The target was a general secretion pathway domain protein from Eubacteriales.

Target sequence: MQCKLHYLDRAEVGEYIKTHLAYAGADHDIFSDNAVDEIFKFSSGAARMVNKVCTHCLIYGAQNNRNIIDDHMVKFVVQGELS

Starting minibinder: SKENEKLELKILAIYLALVDQGDEEGLKKVKKLLKEAKSDDSKINERAIKEIEKMYKKILKLLKKQ

Predicted starting complex, target first:
């Protein structure tokens, strides 16, 4: 699903993340429900910000040998990379 | 394995970055490389992994604000 210029509610953020990662080959939920909550809080549902946070979190996970992204990792990424 | 898990996250990061750029040709390339990285043919597999790593380095440079 491609989101152009839009604000997503919490459920749509979860769906956006799941759909894009599944299309890209993910076979499990990479982002926990609490991680999605945190992404929504920071992004206010702005699709480009959701994408940006997710991208930085995936890079963080790859660097730190984490295959599940939780809310603590989202908070760390937001404070360290995007503030 | 840890290397496979890292590669998966790198592919996903590349994908999302390309979505943000609107790079449709890049997205097609990543999907092809993902299939090749799962190949039983070691030459195809190794070539695909090297290309994925190359693309990943480009994404990192883009995000670092050179």
């Amino acid at each position: 699903m491609q989101c152009k210029l839009h604000y997503l509610d919490r459920a749509e953020v979860g769906e956006y993340i799941k759909t894009h990662l599944a299309y890209a080959g993910a076979d499990h939920d990479i982002f926990s429900d609490n991680a999605v909550d945190e992404i929504f809080k920071f992004s206010s549902g702005a699709a480009r910000m959701v994408n940006k946070v997710c991208t930085h979190c995936l890079i963080y996970g790859a660097q730190n040998n984490r295959n599940i992204i939780d809310d603590h990792m989202v908070k760390f990424v937001v404070q360290g990379e995007l503030s | 394995s840890k290397e496979n898990e890292k590669l998966e996250l790198k592919i996903l990061a590349i994908y999302l970055a390309l979505v943000d750029q609107g790079d449709e040709e890049g997205l097609k390339k990543v999907k092809k490389l993902l299939k090749e990285a799962k190949s039983d043919d070691s030459k195809i597999n190794e070539r695909a992994i090297k290309e994925i790593e190359k693309m990943y380095k480009k994404i990192l440079k883009l995000l670092k604000k050179q």

All structures here were computed, and every statement about binding rests on a prediction of the interface, not on a measurement.

The first variant changed glutamate 8 to aspartate, leucine 12 to lysine and tyrosine 15 to glutamate, and predicted affinity fell sharply. All three sat on the binder's first helix. Lys12 kept the leucine's target neighbours (Leu21, Ala24, Ala26, Ile30 and Leu58), but brought a charge into that nonpolar patch, which was probably costly. Tyr15 had lain against the target's His20, Tyr23 and Ala24, whereas glutamate reached only Ala24. Asp8 no longer sat near the like charge of target Asp27, but any benefit was outweighed.

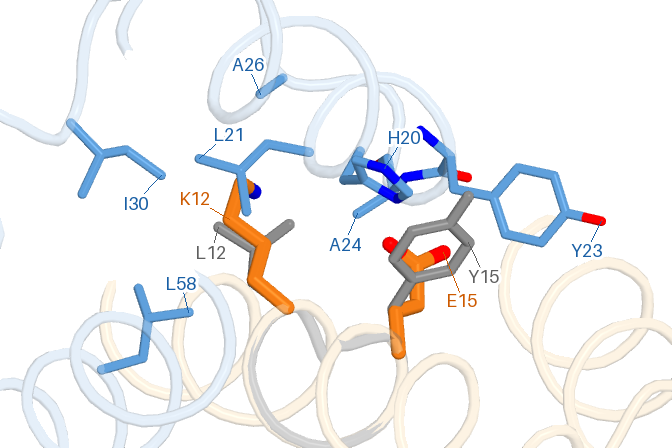
Leucine 12 to lysine and tyrosine 15 to glutamate near target His20, Leu21, Tyr23, Ala24 and Leu58, with old side chains gray, new ones orange and target residues blue. In every panel, a dashed line is a polar contact in that particular model; the discussion ignores those that don't recur across predictions.

Changing leucine 16 to phenylalanine left computed binding about the same. The leucine had packed against the target's Leu21, Cys54, Thr55 and Leu58, with a backbone hydrogen bond to Asn51. The ring kept that packing and extended it to His20 and Asn51, though the backbone bond was gone. The site evidently accepted a larger hydrophobe, but the starting design remained the incumbent.

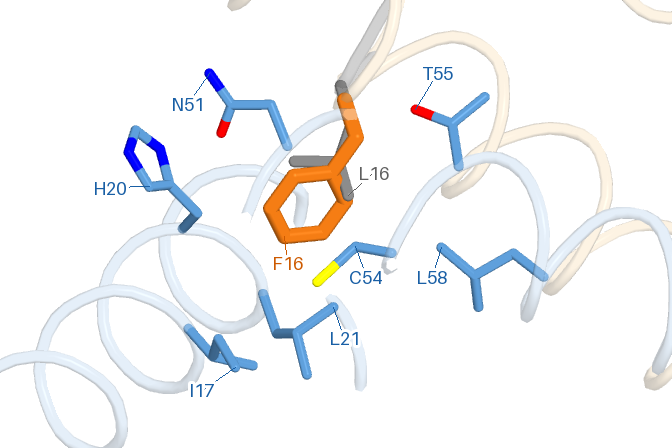
Leucine 16 to phenylalanine among target His20, Leu21, Asn51, Cys54, Thr55 and Leu58.

With lysine 10 to tryptophan, the binder was predicted to bind far worse. Lys10, on the first helix, had only grazed target Ala62, and the variant could not be placed reliably on the target. A bulky ring may have disturbed the helix's approach or the binder's own fold, but the contacts did not explain so large an effect.

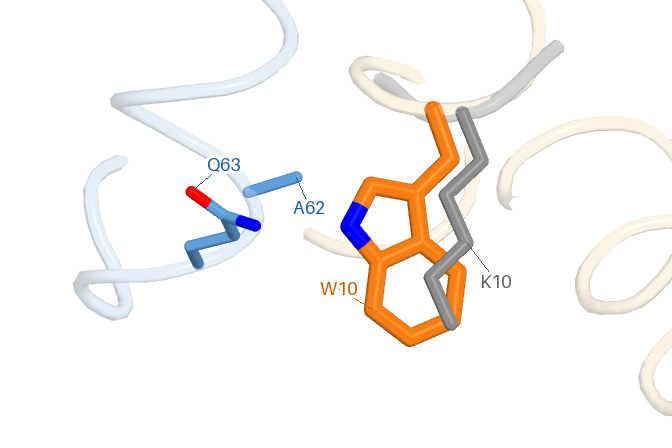
Lysine 10 to tryptophan beside target Ala62 and Gln63.

Tyrosine 15 to tryptophan, alanine 17 to threonine and valine 19 to tyrosine together made no real difference to predicted affinity. Trp15 held the target's Tyr23 and Ala24 but lost His20, which Tyr19 now leaned on more firmly than the valine had. Thr17, like the alanine, only brushed target Thr55, and binder Leu16 lost its contact there. The extra bulk seemed merely to redistribute the packing.

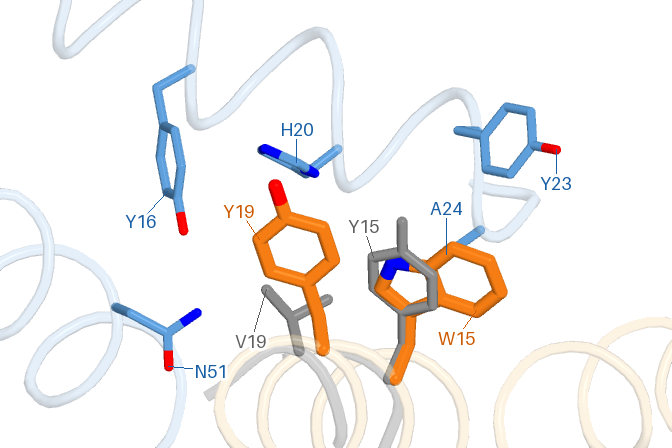
Tyrosine 15 to tryptophan and valine 19 to tyrosine near target Tyr16, His20, Tyr23, Ala24 and Asn51.

Leucine 16 to tyrosine brought a large predicted loss. The new side chain hydrogen-bonded to the backbone of target Ile17 and packed against His20, Asn51, Cys54, Thr55 and Leu58, but the leucine's contact with Leu21 disappeared. Since phenylalanine had been tolerated, the hydroxyl was the likely problem. Burying a polar group in a tight, greasy pocket can cost more than its hydrogen bond repays.

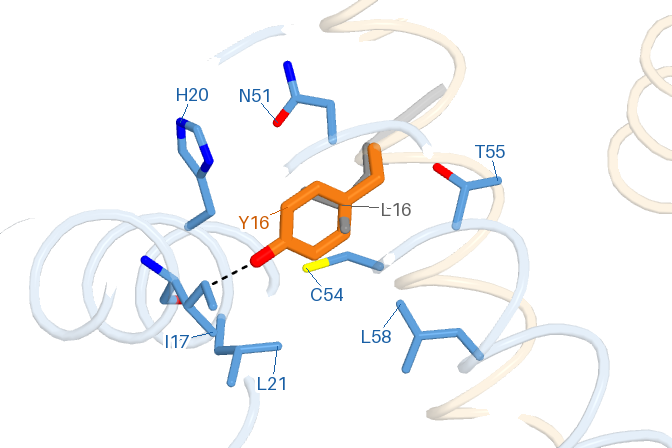
Leucine 16 to tyrosine among target Ile17, His20, Leu21, Cys54, Thr55 and Leu58.

When lysine 10 to arginine, alanine 13 to tyrosine and lysine 31 to arginine were combined, computed binding went down steeply. No dependable arrangement of the complex emerged. Ala13 had faced the target's Thr55, Leu58 and Ile59 with only light contact, and a tyrosine there may not have fitted between the helices. The arginines preserved the original charges, but neither could be cleared of blame.

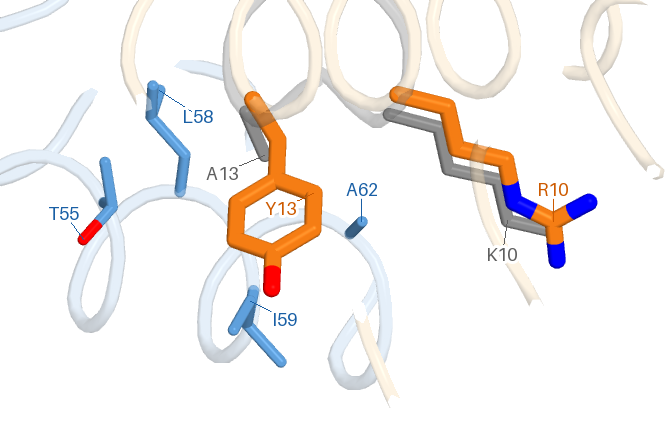
Alanine 13 to tyrosine and lysine 10 to arginine near target Thr55, Leu58, Ile59 and Ala62.

Glutamate 24 to glutamine had essentially no effect on predicted affinity. Neither side chain, on the binder's second helix, made lasting contact with the target, so the charge probably mattered little to the interface.

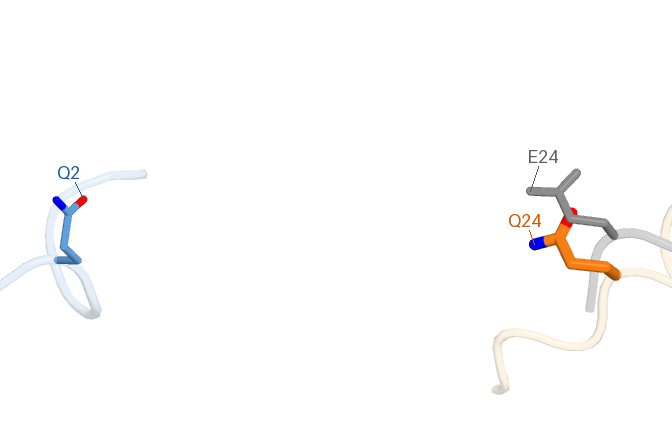
Glutamate 24 to glutamine, shown with target Gln2.

Lysine 31 to leucine produced a predicted gain. Also on the second helix, the lysine had packed against target Tyr23 and hydrogen-bonded to its backbone. Leucine gave up the bond and kept the packing. A nonpolar cover for the aromatic ring was apparently worth more than a hydrogen bond from a flexible, charged side chain. This variant became the incumbent.

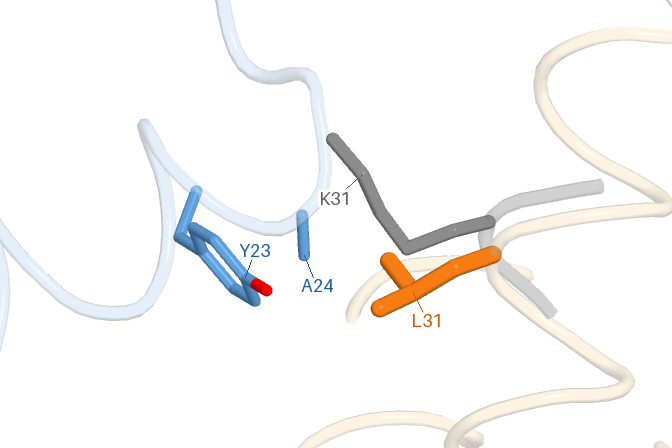
Lysine 31 to leucine next to target Tyr23 and Ala24.

On that background, leucine 31 to valine made computed binding go down. The shorter side chain scarcely reached target Tyr23, suggesting that the position needed length as well as hydrophobicity. Leu31 stayed.

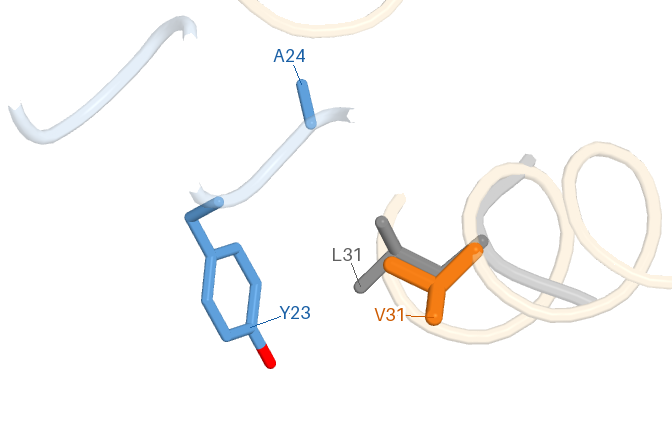
Leucine 31 to valine next to target Tyr23 and Ala24.

A variant with lysine 2 to glutamine, tyrosine 15 to histidine and leucine 60 to isoleucine was predicted to bind about as well as the incumbent. His15 kept the tyrosine's packing against the target's His20, Tyr23 and Ala24 and added a hydrogen bond to His20. Binder Gln2 picked up target Asn65, while Ile60, on the third helix, met target Ile59 as the leucine had. The added contacts brought no net advantage, and the variant was set aside.

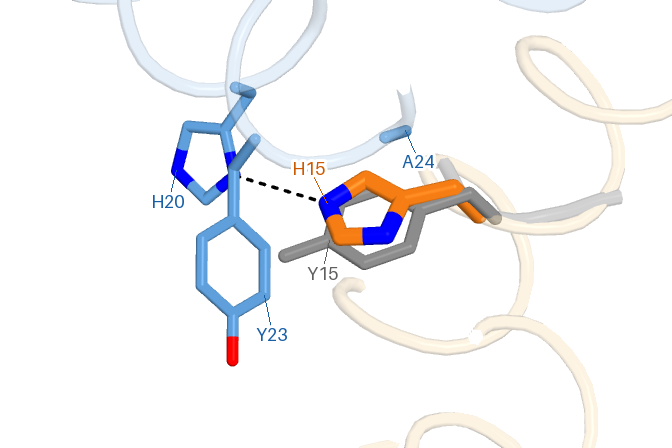
Tyrosine 15 to histidine against target His20, Tyr23 and Ala24.

Leucine 12 to alanine, tyrosine 15 to histidine and leucine 16 to phenylalanine came next, and predicted affinity rose. Of the leucine's broad patch on the target, Ala12 retained only Leu58. His15 hydrogen-bonded to target His20, and Phe16 packed against His20, Leu21, Asn51, Cys54, Thr55 and Leu58. Elsewhere, the binder's Leu9, Ile11 and Ala13 gained contacts with the target's Asn67, Ala24 and Leu58, respectively.

Neither Phe16 nor His15 had produced a predicted gain in earlier variants. Shrinking residue 12, one turn from residue 16, may have made room for the ring and let the helix settle closer. Ala12 was never tried alone, however, so the credit belonged to the combination. All three substitutions joined Leu31 in the new incumbent.

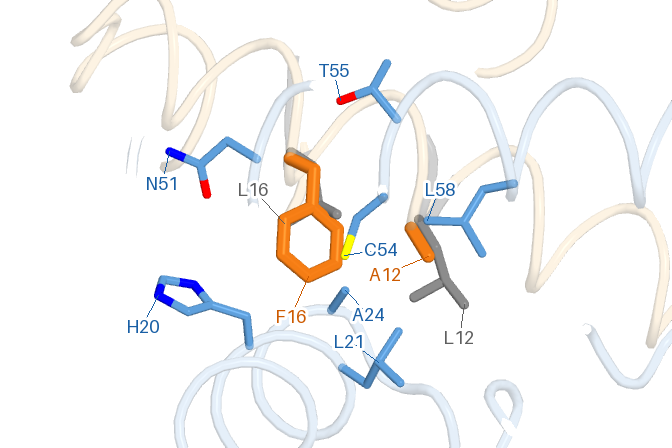
Leucine 16 to phenylalanine and leucine 12 to alanine near target His20, Leu21, Ala24, Cys54, Thr55 and Leu58.

Computed binding held steady with valine 19 to leucine. The longer side chain kept the contact with target His20 and also reached Asn51. Additional nonpolar surface against these polar neighbours seemed to offer little, and the valine was retained.

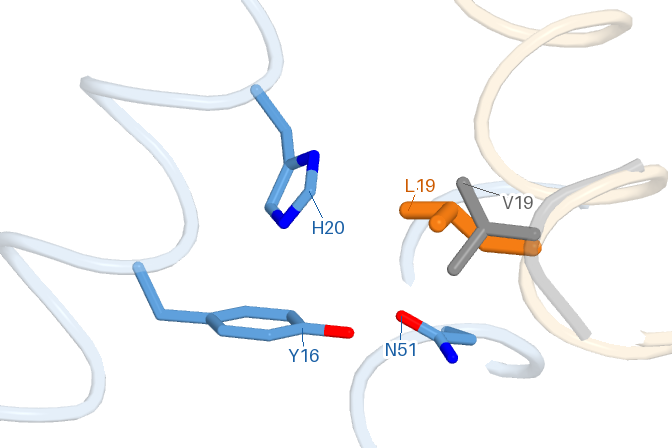
Valine 19 to leucine near target Tyr16, His20 and Asn51.

Combining leucine 9 to phenylalanine, valine 19 to leucine and isoleucine 59 to leucine left predicted affinity roughly unchanged. Leu9 had rested on the target's Ile30, Gly61, Ala62 and Asn67, and the ring extended this to Leu58, Arg66 and Ile69. Leu19 stayed on target His20, and binder Leu59 packed more firmly against target Ile59. Meanwhile, binder Glu5 lost target Asn67 and His15 lost Tyr23, which may have offset the additions.

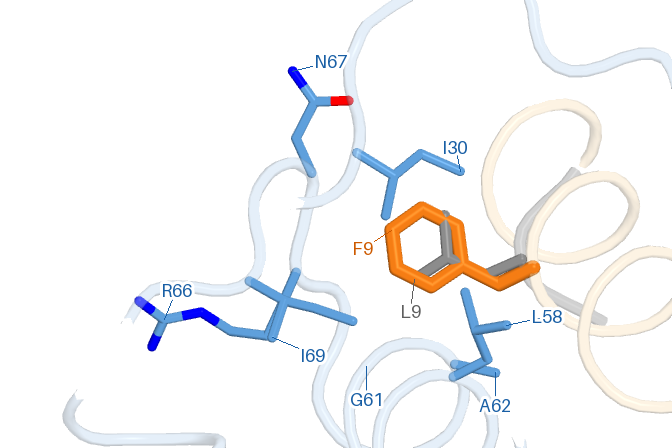
Leucine 9 to phenylalanine among target Ile30, Leu58, Gly61, Ala62, Arg66, Asn67 and Ile69.

Leucine 9 to phenylalanine, this time with histidine 15 to tyrosine and leucine 60 to valine, resulted in a predicted loss. Phe9 made the same broad contacts as before. Tyr15 kept the histidine's packing but lacked its hydrogen bond to target His20, Val60 still touched target Ile59, and binder Ala13 came away from target Leu58. The missing bond or the smaller valine could have contributed, but neither was isolated.

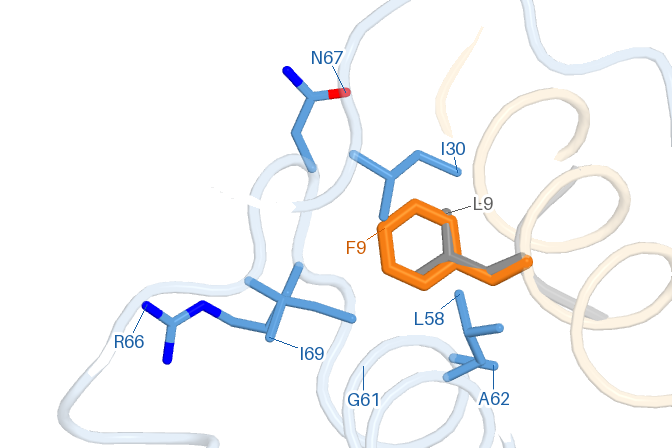
Leucine 9 to phenylalanine near target Ile30, Leu58, Gly61, Ala62 and Asn67.

Predicted affinity fell a long way with histidine 15 to proline. Proline still touched the target's Tyr23 and Ala24 but lost both the packing and the hydrogen bond with His20. Further along, binder Val19 left target His20 and binder Asp20 left Asn51, although Leu27 gained a backbone hydrogen bond with target Tyr23. Proline cannot donate the backbone hydrogen bond a helix needs, so it probably distorted the main binding helix.

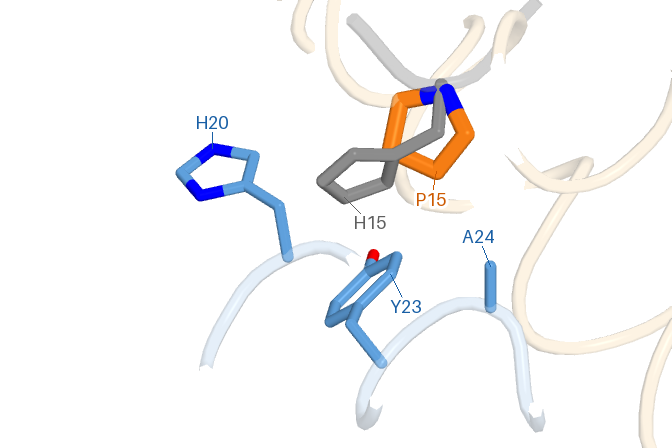
Histidine 15 to proline beside target His20, Tyr23 and Ala24.

A variant carrying alanine 12 to proline, histidine 15 to asparagine and glutamine 66 to methionine was predicted to bind worse. Pro12 added the target's Leu21 and Ala24 to its contact with Leu58, but Asn15 lost target His20. The binder's Phe16, Glu5 and Lys6 also lost packing against the target's Leu21, Asn67 and Ala62, respectively. Residue 66, at the binder's tip, had no persistent contact in either form. A strained helix and the loss of His20 were both plausible causes.

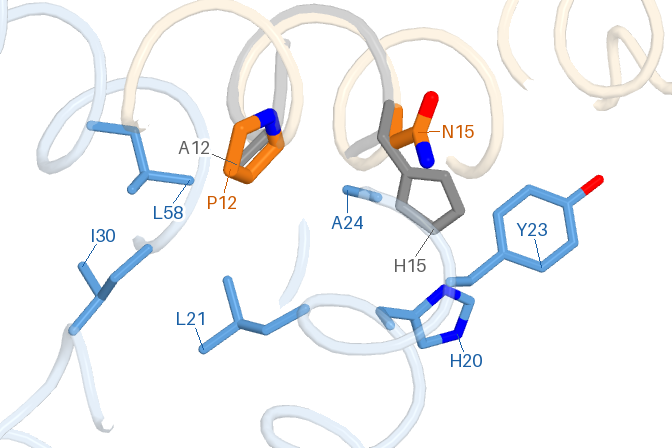
Histidine 15 to asparagine and alanine 12 to proline near target His20, Leu21, Tyr23, Ala24, Ile30 and Leu58.

The best design overall carried Ala12, His15, Phe16 and Leu31. It had a confidently modelled interface and was predicted to bind better than the start.

Final sequence: SKENEKLELKIAAIHFALVDQGDEEGLKKVLKLLKEAKSDDSKINERAIKEIEKMYKKILKLLKKQ

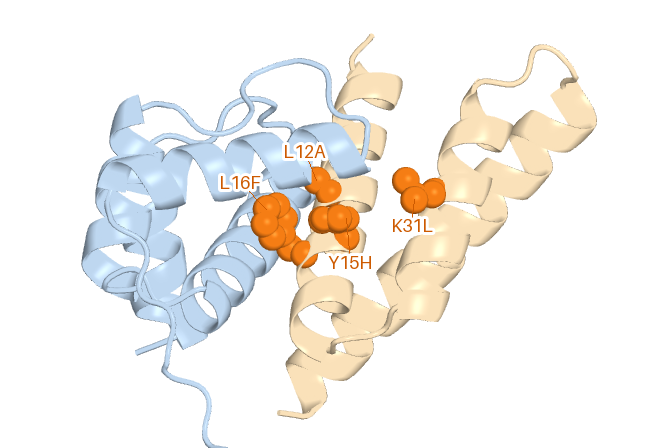
The whole final complex, with the target pale blue, the binder pale orange and side chains that differ from the start as orange spheres.

For this target, the predictions favored an unbroken first helix laid along a largely nonpolar surface. At its centre, binder position 16 needed a hydrophobe against the target's Leu21, Cys54, Thr55 and Leu58, and did best as phenylalanine accompanied by Ala12 and His15. Position 15 suited a ring spanning target His20, Tyr23 and Ala24, with histidine adding a hydrogen bond. Leucine was enough at position 9, against target Ile30, Gly61 and Ala62. On the second helix, position 31 favored a nonpolar side chain long enough to cover target Tyr23.

The final model also had binder Asp20 forming salt bridges with target Arg48 and Lys52, and the third helix's Tyr56, Leu60 and Leu63 resting on target Ile59 or His56, though none of these was varied alone.

The predictions argued against tyrosine at binder position 16, proline at 15, tryptophan at 10 and valine at 31. From combined substitutions only, they also cautioned against charges at 12 and 15, proline at 12 and bulk at 13. Larger side chains at 9 and 19 added contacts without any predicted gain.